User: A tyrosine on the target, D-alanyl-D-alanine dipeptidase from Flavobacteriia, meets both helices of an 83-residue minibinder.

The target sequence is MRISFIYKTFFCLLVITQTVAQDFPLGFDSIANYLPNMVIELRYASSDNFIGRTVAGYQNPKKVLTIETLCALQKVQEVLKKKGMTLKLFDGYRPQTAVDDFIRWTQDPNDTLNKARYYPNSNKIELFDLGYIAKRSGHSRGSTLDITLVYSKGPSKGKELDMGSSWDFFGPISWIGTTVITNQQAANRKLLKEIMTSHGFLPYDKEWWHFTLKGEPFPNTYFNF

The starting binder is NIIKEIVEGLIDFYSRAANIVNRQIRAIELYLEANPGDEDEEELEALLAILKRIFDIYVEILFILRKILRKLNGDSDDDYPYR

Structure prediction before any mutation:
């Protein structure tokens, strides 16, 4: 065993002792620590979402998930890399403050800035009853994520796979059981669903992008950090 | 109550241990990315494989411990009621 190997391993151990203080609960970690190559686009931290503005709680969003979720996603990323793809995250941990902001938003019938893009066929107040907006969200438990696939190789590198509808498009075209998408779009959704479900995630039937870890560590806790 | 406290303590321990091992993994991965062709590359990759297996075991233990804790709490199984 080389002396250089010994001091390299010792140096790597010393580097981890300089970890910055964490402002999230035990059982969570930063996505970047587990998934440095995952593409992250938190649209609730911008105006490009169904509300049309930065959502409360997303001014300094915590890019975190539970450890068990991060471990499962590492395995998904290993398989996707071999297929010339990577995950893209639209949302992970969502603080209860943001969920409360969604509810307050539903109480203003004149605030419909992004209706045409995100919910053209629904009344704003129906989004609650239709199951797209709730008083409590799985995202606040830390093991739910909204994702798509991105090409990591070839001429389409950096582009999202065509899923037939955009993230957070609230309508029947986004349902897993839809019949109004092309064969290629259906194949792309099937790839995402199968790779996620084979690694312990459960889909949500109204949102092709939405997955929750089966056996999540905090099934009854809705965090607000 | 004592059994529940022991299980909670074990969850705390393995959560911290898993984080430490993952940061060791990340530190070695970053070193290898910055130093392609390093003379110790093969040995460091063998160490990574071991650390990754240790990490997976810790996460498996956490999964089991949290399942036990849910049973000790008398939690009903409301399987996946969330969006």
């Amino acid at each position: 065993m080389r002396i250089s190997f010994i001091y390299k391993t010792f140096f790597c151990l010393l580097v981890i002792t300089q970890t910055v203080a964490q402002d999230f609960p035990l059982g969570f970690d930063s996505i970047a620590n587990y998934l440095p190559n995952m593409v992250i686009e938190l649209r609730y931290a911008s105006s490009d979402n169904f509300i049309g503005r930065t959502v409360a709680g997303y001014q300094n969003p915590k890019k975190v998930l539970t450890i068990e979720t991060l471990c499962a996603l590492q395995k998904v990323q290993e398989v996707l890399k071999k297929k010339g793809m990577t995950l893209k995250l639209f949302d992970g941990y969502r603080p209860q403050t943001a969920v409360d902001d969604f509810i307050r938003w539903t109480q203003d019938p004149n605030d419909t800035l992004n209706k045409a893009r995100y919910y053209p066929n629904s009344n704003k107040i129906e989004l609650f009853d239709l199951g797209y907006i709730a008083k409590r969200s799985g995202h606040s438990r830390g093991s739910t994520l909204d994702i798509t696939l991105v090409y990591s190789k070839g001429p389409s590198k950096g582009k999202e796979l065509d899923m037939g509808s955009s993230w957070d498009f609230f309508g029947p075209i986004s349902w897993i059981g839809t019949t109004v998408i092309t064969n290629q779009q259906a194949a792309n959704r099937k790839l995402l669903k199968e790779i996620m479900t084979s690694h312990g995630f459960l889909p949500y039937d109204k949102e092709w992008w939405h997955f929750t870890l089966k056996g999540e560590p905090f099934p009854n806790t809705y965090f607000n950090f | 109550n004592i059994i529940k406290e022991i299980v909670e303590g074990l969850i705390d321990f393995y959560s911290r241990a898993a984080n430490i091992v993952n940061r060791q993994i990340r530190a070695i991965e970053l070193y290898l990315e910055a130093n392609p062709g390093d003379e110790d590359e093969e040995e460091l990759e063998a160490l990574l494989a071991i650390l990754k297996r240790i990490f997976d075991i810790y996460v498996e233990i956490l999964f089991i411990l949290r399942k036990i804790l849910r049973k000790l709490n008398g939690d009903s199984d409301d399987d996946y009621p969330y969006r």

How are substitutions in this binder judged?

Advisor: Each design is compared with the parent, the best binder so far. All structures and binding outcomes here come from a prediction model, and none is measured.

User: Binder Arg26, in the first helix, rests on target Pro36. Does isoleucine in place of Arg26 hurt binding?

Advisor: No, predicted binding is essentially unchanged. Isoleucine keeps target Pro36 and reaches that tyrosine, Tyr34, so arginine's charge seems dispensable. The parent stays.

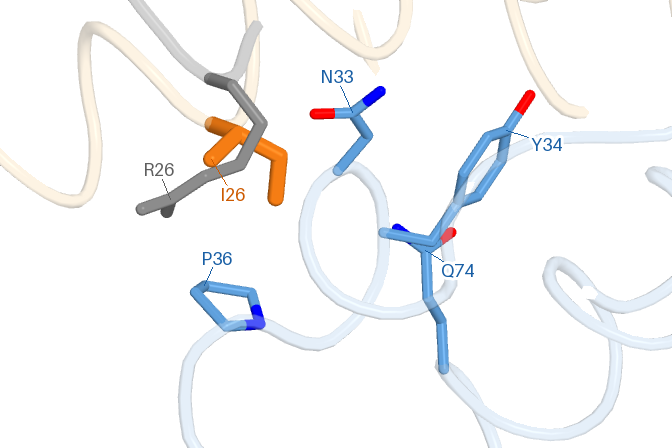
Isoleucine (orange) in place of binder Arg26 (gray), with target Asn33, Tyr34, Pro36 and Gln74 (blue). Each close-up shows one of several predicted models, with close polar atoms joined by dashes; a bond that most other predictions lack is treated as absent in the text.

User: In the same helix, Asn22 hydrogen-bonds to the backbone of target Asn33 and touches target Tyr34. Does threonine in place of Asn22 reduce affinity?

Advisor: No, predicted affinity rises greatly, and this design becomes the parent. Threonine lies against both residues and hydrogen-bonds to target Tyr34, which loses its bond to binder Asn19. Binder Ala18 also gains contact with target Ile67. A compact, branched side chain may let the helix fit more snugly.

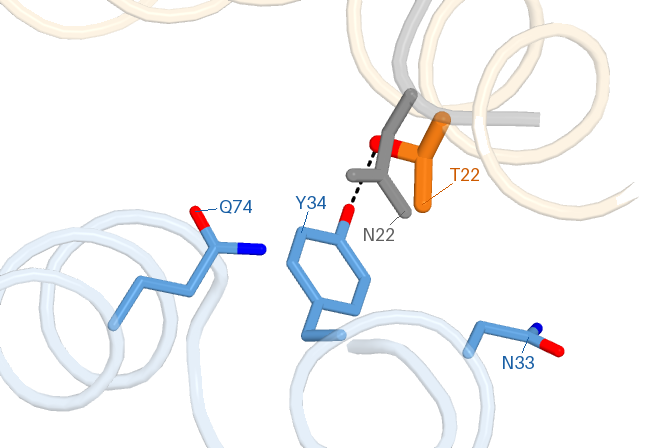
Threonine in place of binder Asn22, with target Asn33, Tyr34 and Gln74.

User: Leu48, in the second helix, has no stable target contact. With alanine in place of Leu48, does the binder attach better?

Advisor: Yes, it is predicted to attach better, and alanine is carried forward. It makes no stable contact either, while binder Glu39 loses packing against target Arg2 and binder Asp56 loses its salt bridge to target Lys75. The contacts do not explain the gain.

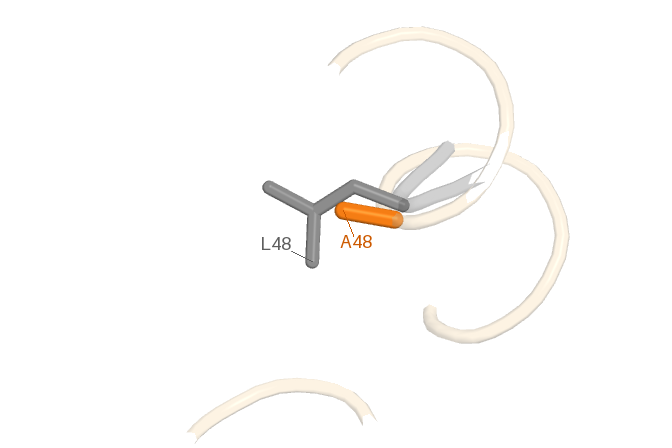
Alanine in place of binder Leu48, with no target residue near enough to draw.

User: First-helix Asn19 now only grazes target Leu26, Phe28, Asp29, Tyr34 and Ile67. Does alanine in place of Asn19 hurt binding?

Advisor: No, it helps predicted binding, giving a new parent. Alanine just brushes target Asp29 and Tyr34. Removing a poorly paired amide from largely nonpolar surroundings may be the benefit. Binder Thr22 loses its hydrogen bond to target Tyr34, suggesting that bond is not essential.

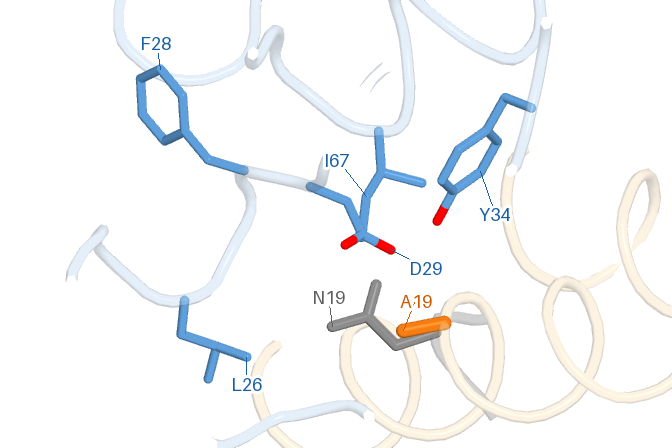
Alanine in place of binder Asn19, with target Leu26, Phe28, Asp29, Tyr34 and Ile67.

User: Gln24, also in the first helix, touches target Leu13. Does methionine in place of Gln24 reduce affinity?

Advisor: No, predicted affinity seems steady, and the parent stays. Methionine contacts target Thr9, Cys12 and Leu13, and binder Arg23 reaches target Ile16. Binder Leu47 loses target Thr9, however, so gains and losses may cancel.

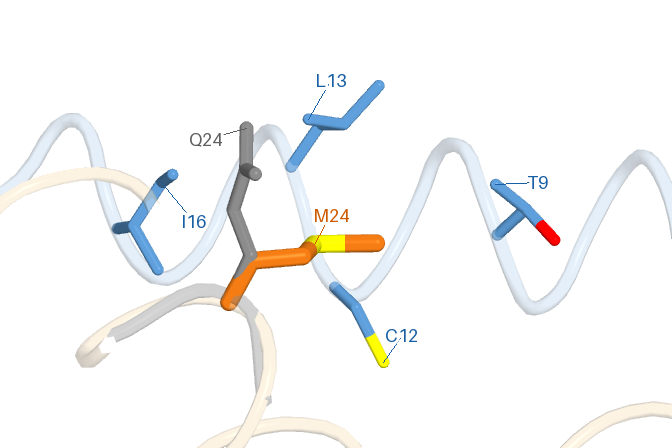
Methionine in place of binder Gln24, with target Thr9, Cys12, Leu13 and Ile16.

User: One turn along, Ile28 sits against target Cys12. With leucine in place of Ile28, does the binder attach better?

Advisor: No, modelled attachment is about as before, so isoleucine stays. Leucine makes the same contact, and the two nonpolar isomers appear interchangeable here.

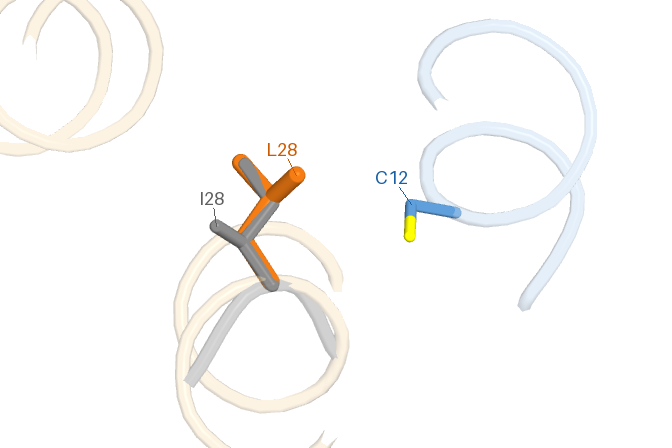
Leucine in place of binder Ile28, with target Cys12.

User: Returning to Gln24 and its contact with target Leu13, does phenylalanine in place of Gln24 hurt binding?

Advisor: No, computed binding is essentially unchanged, and glutamine stays. The ring spans target Thr9, Cys12, Leu13 and Ile16. Binder Arg23 and Asp38 gain packing, but binder Leu47 again loses target Thr9. As with methionine, broader nonpolar coverage brings no evident advantage.

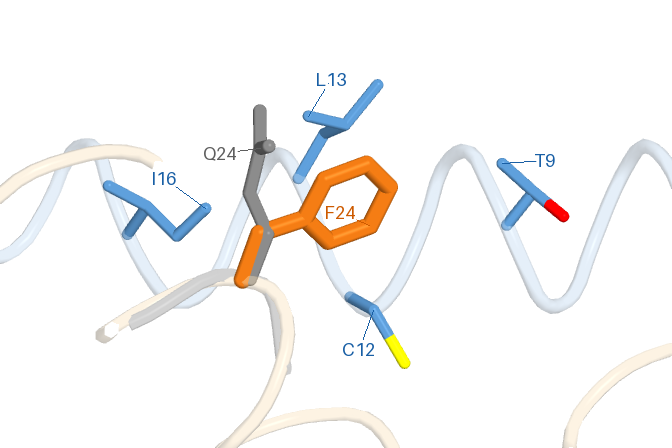
Phenylalanine in place of binder Gln24, with target Thr9, Cys12, Leu13 and Ile16.

User: Second-helix Glu43 forms a salt bridge with target Arg2 and touches target Phe5. Does tryptophan in place of Glu43 reduce affinity?

Advisor: No, expected affinity holds steady, and the parent stays. Tryptophan keeps target Phe5 but gives up the salt bridge, perhaps tolerably because binder Asp40 also pairs with target Arg2.

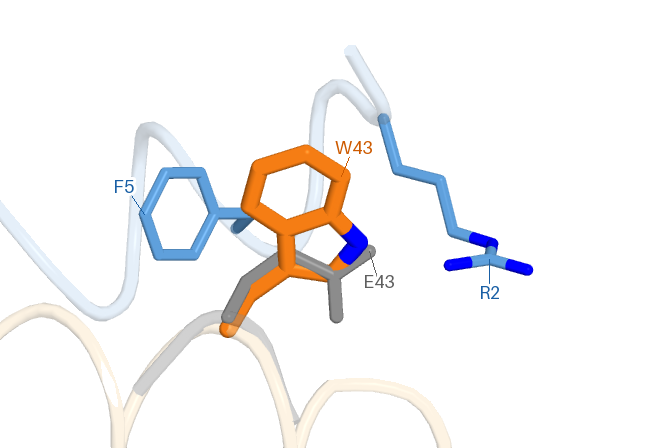
Tryptophan in place of binder Glu43, with target Arg2 and Phe5.

User: First-helix Ala27 nestles against target Cys12 and Val15. With leucine in place of Ala27, does the binder attach better?

Advisor: No, it is predicted to attach about as before. Leucine meets the same two residues, so alanine, which stays, seems sufficient for this nonpolar patch.

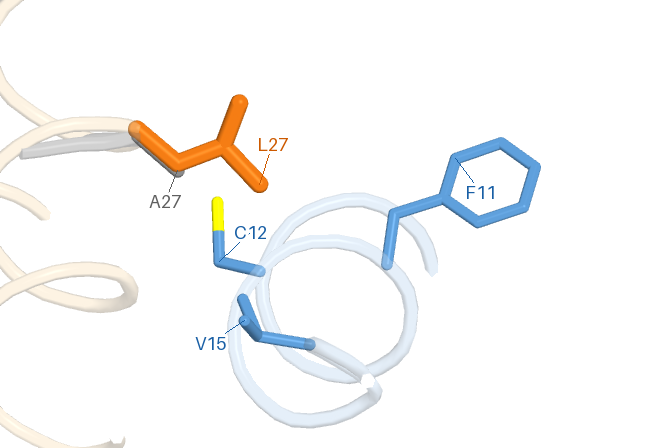
Leucine in place of binder Ala27, with target Phe11, Cys12 and Val15.

User: Ile20, in that helix, lacks a lasting target contact. Does valine in place of Ile20 hurt binding?

Advisor: No, predicted binding hardly moves, and isoleucine stays. Valine touches target Ile16, but that small nonpolar contact apparently adds little.

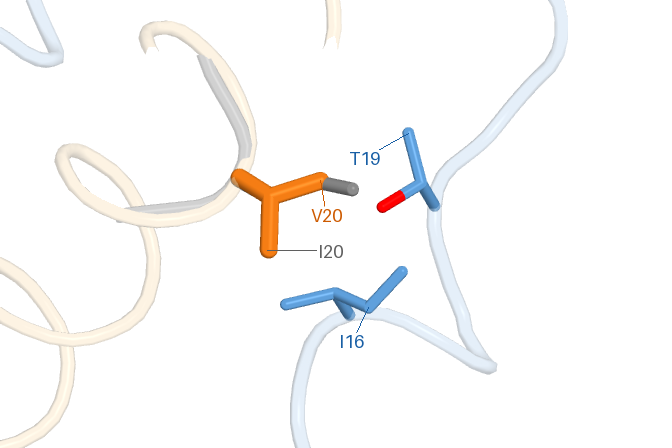
Valine in place of binder Ile20, with target Ile16 and Thr19.

User: Asp75, in the binder's tail loop, skims target Asn220. Does isoleucine in place of Asp75 reduce affinity?

Advisor: No, modelled affinity seems steady, and the parent stays. Isoleucine also only skims that residue, while binder Tyr80 gains a hydrogen bond to the backbone of target Gly215. Position 75 may be too peripheral for its chemistry to matter.

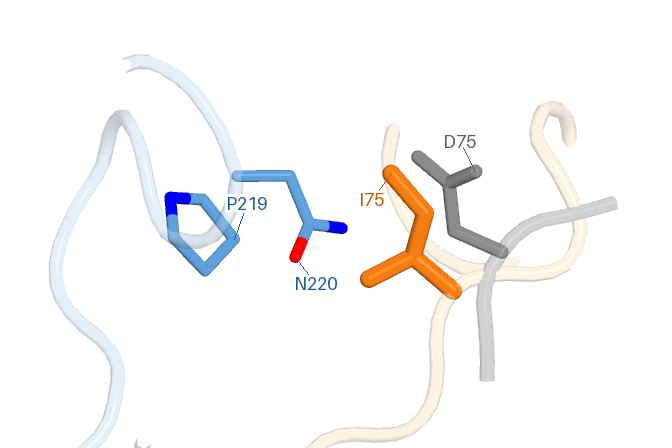
Isoleucine in place of binder Asp75, with target Pro219 and Asn220.

User: The binder's terminal Arg83 hydrogen-bonds to target Tyr132, Ser137 and Gly138, lies against target Tyr132 and Tyr204, and forms a salt bridge with target Glu207. With alanine in place of Arg83, does the binder attach better?

Advisor: No, predicted attachment is about as before, so arginine stays. Alanine holds none of those contacts. They may contribute little, or be offset by repulsion between arginine and nearby target Arg94.

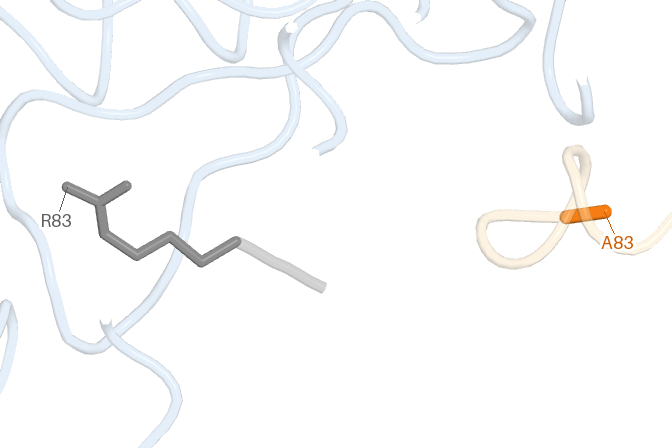
Alanine in place of binder Arg83, with the old binder overlaid on the new pose and no target residue near enough to draw.

User: Tyr80, also in the tail, leans on target Pro203 and Tyr204 and hydrogen-bonds to that proline's backbone. Does isoleucine in place of Tyr80 hurt binding?

Advisor: No, computed binding is essentially unchanged, and tyrosine stays. Isoleucine merely brushes target Arg141, suggesting that neither the ring nor its hydroxyl is required.

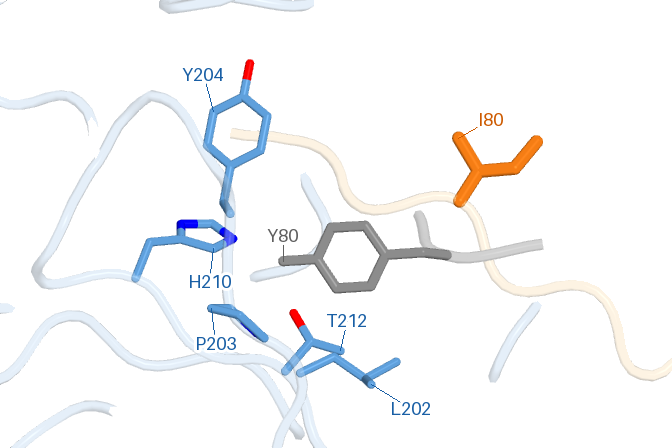
Isoleucine in place of binder Tyr80, with target Leu202, Pro203, Tyr204, His210 and Thr212.

User: The parent's Arg83 still has its hydrogen bonds and its salt bridge to target Glu207. Does histidine in place of Arg83 reduce affinity?

Advisor: No, predicted affinity seems steady, and the parent stays. Like alanine, histidine finds no stable partner, which again suggests that this position is no anchor.

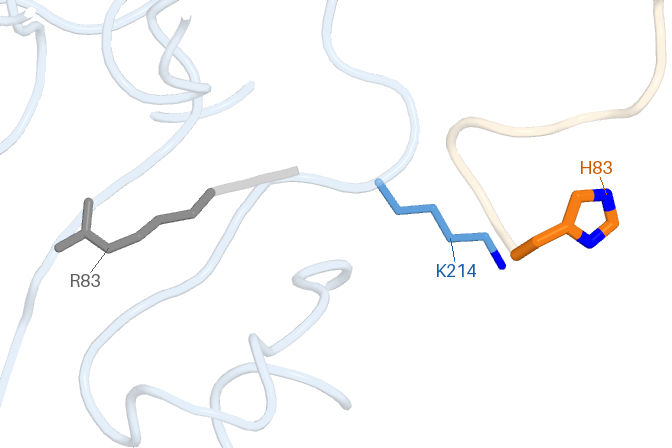
Histidine in place of binder Arg83, with target Lys214 and the old binder overlaid on the new pose.

User: Back in the first helix, Ile20 remains without a firm target contact. With leucine in place of Ile20, does the binder attach better?

Advisor: No, it is expected to attach about as before, so isoleucine stays. Leucine reaches target Ile16, as valine does, and again the contact seems to count for little.

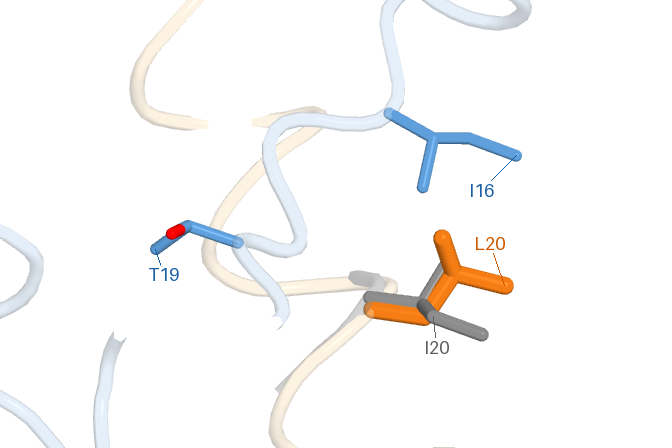
Leucine in place of binder Ile20, with target Ile16 and Thr19.

User: In the tail, Tyr80 still rests on target Pro203 and Tyr204. Does arginine in place of Tyr80 hurt binding?

Advisor: No, predicted binding is much the same, and the parent stays. Arginine only grazes target Arg141. Binder Arg83 gains target Phe170 while losing its backbone bond to target Gly138 and its packing against target Tyr204. The tail seems able to rearrange at little cost.

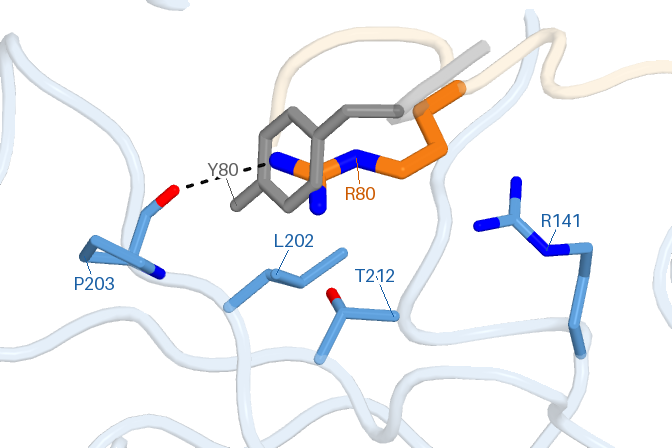
Arginine in place of binder Tyr80, with target Arg141, Leu202, Pro203 and Thr212 and the old binder overlaid on the new pose.

User: Which design is best overall?

Advisor: It has threonine in place of Asn22 and alanine in place of both Leu48 and Asn19. It is predicted to bind far better than the start, with a confidently modelled interface.

Its sequence is NIIKEIVEGLIDFYSRAAAIVTRQIRAIELYLEANPGDEDEEELEALAAILKRIFDIYVEILFILRKILRKLNGDSDDDYPYR

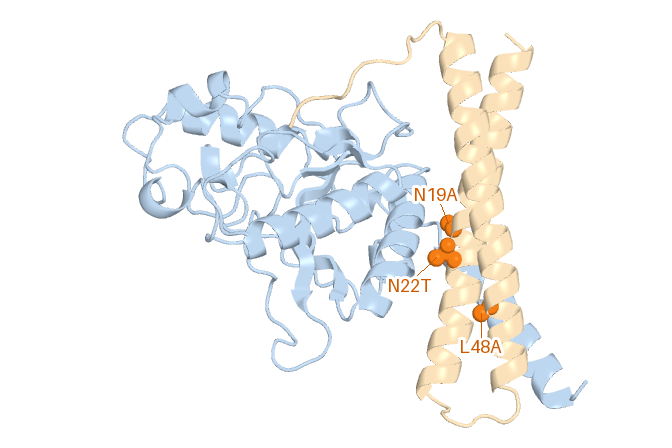
The whole final complex, with the target pale blue, the binder pale orange and side chains that differ from the start as orange spheres.

User: What does this target want from a binder?

Advisor: The predictions favor compact side chains facing target Tyr34: threonine at binder position 22 above all, and alanine at 19. They also favor alanine at 48, for unclear reasons.

Other modelled contacts come from positions not varied here. Nonpolar binder Phe55 and Val59 meet target Cys71, acidic binder Asp38 and Asp40 pair with target Lys8, and binder Arg23 and Arg66 pair with target Asp29 and Glu68, respectively.

The predictions argue against asparagine at binder positions 19 and 22 and leucine at 48. They show no reward for extra nonpolar bulk at 24, 27 or 43, and little reason to rely on the tail's side chains at 80 and 83, however well connected those look.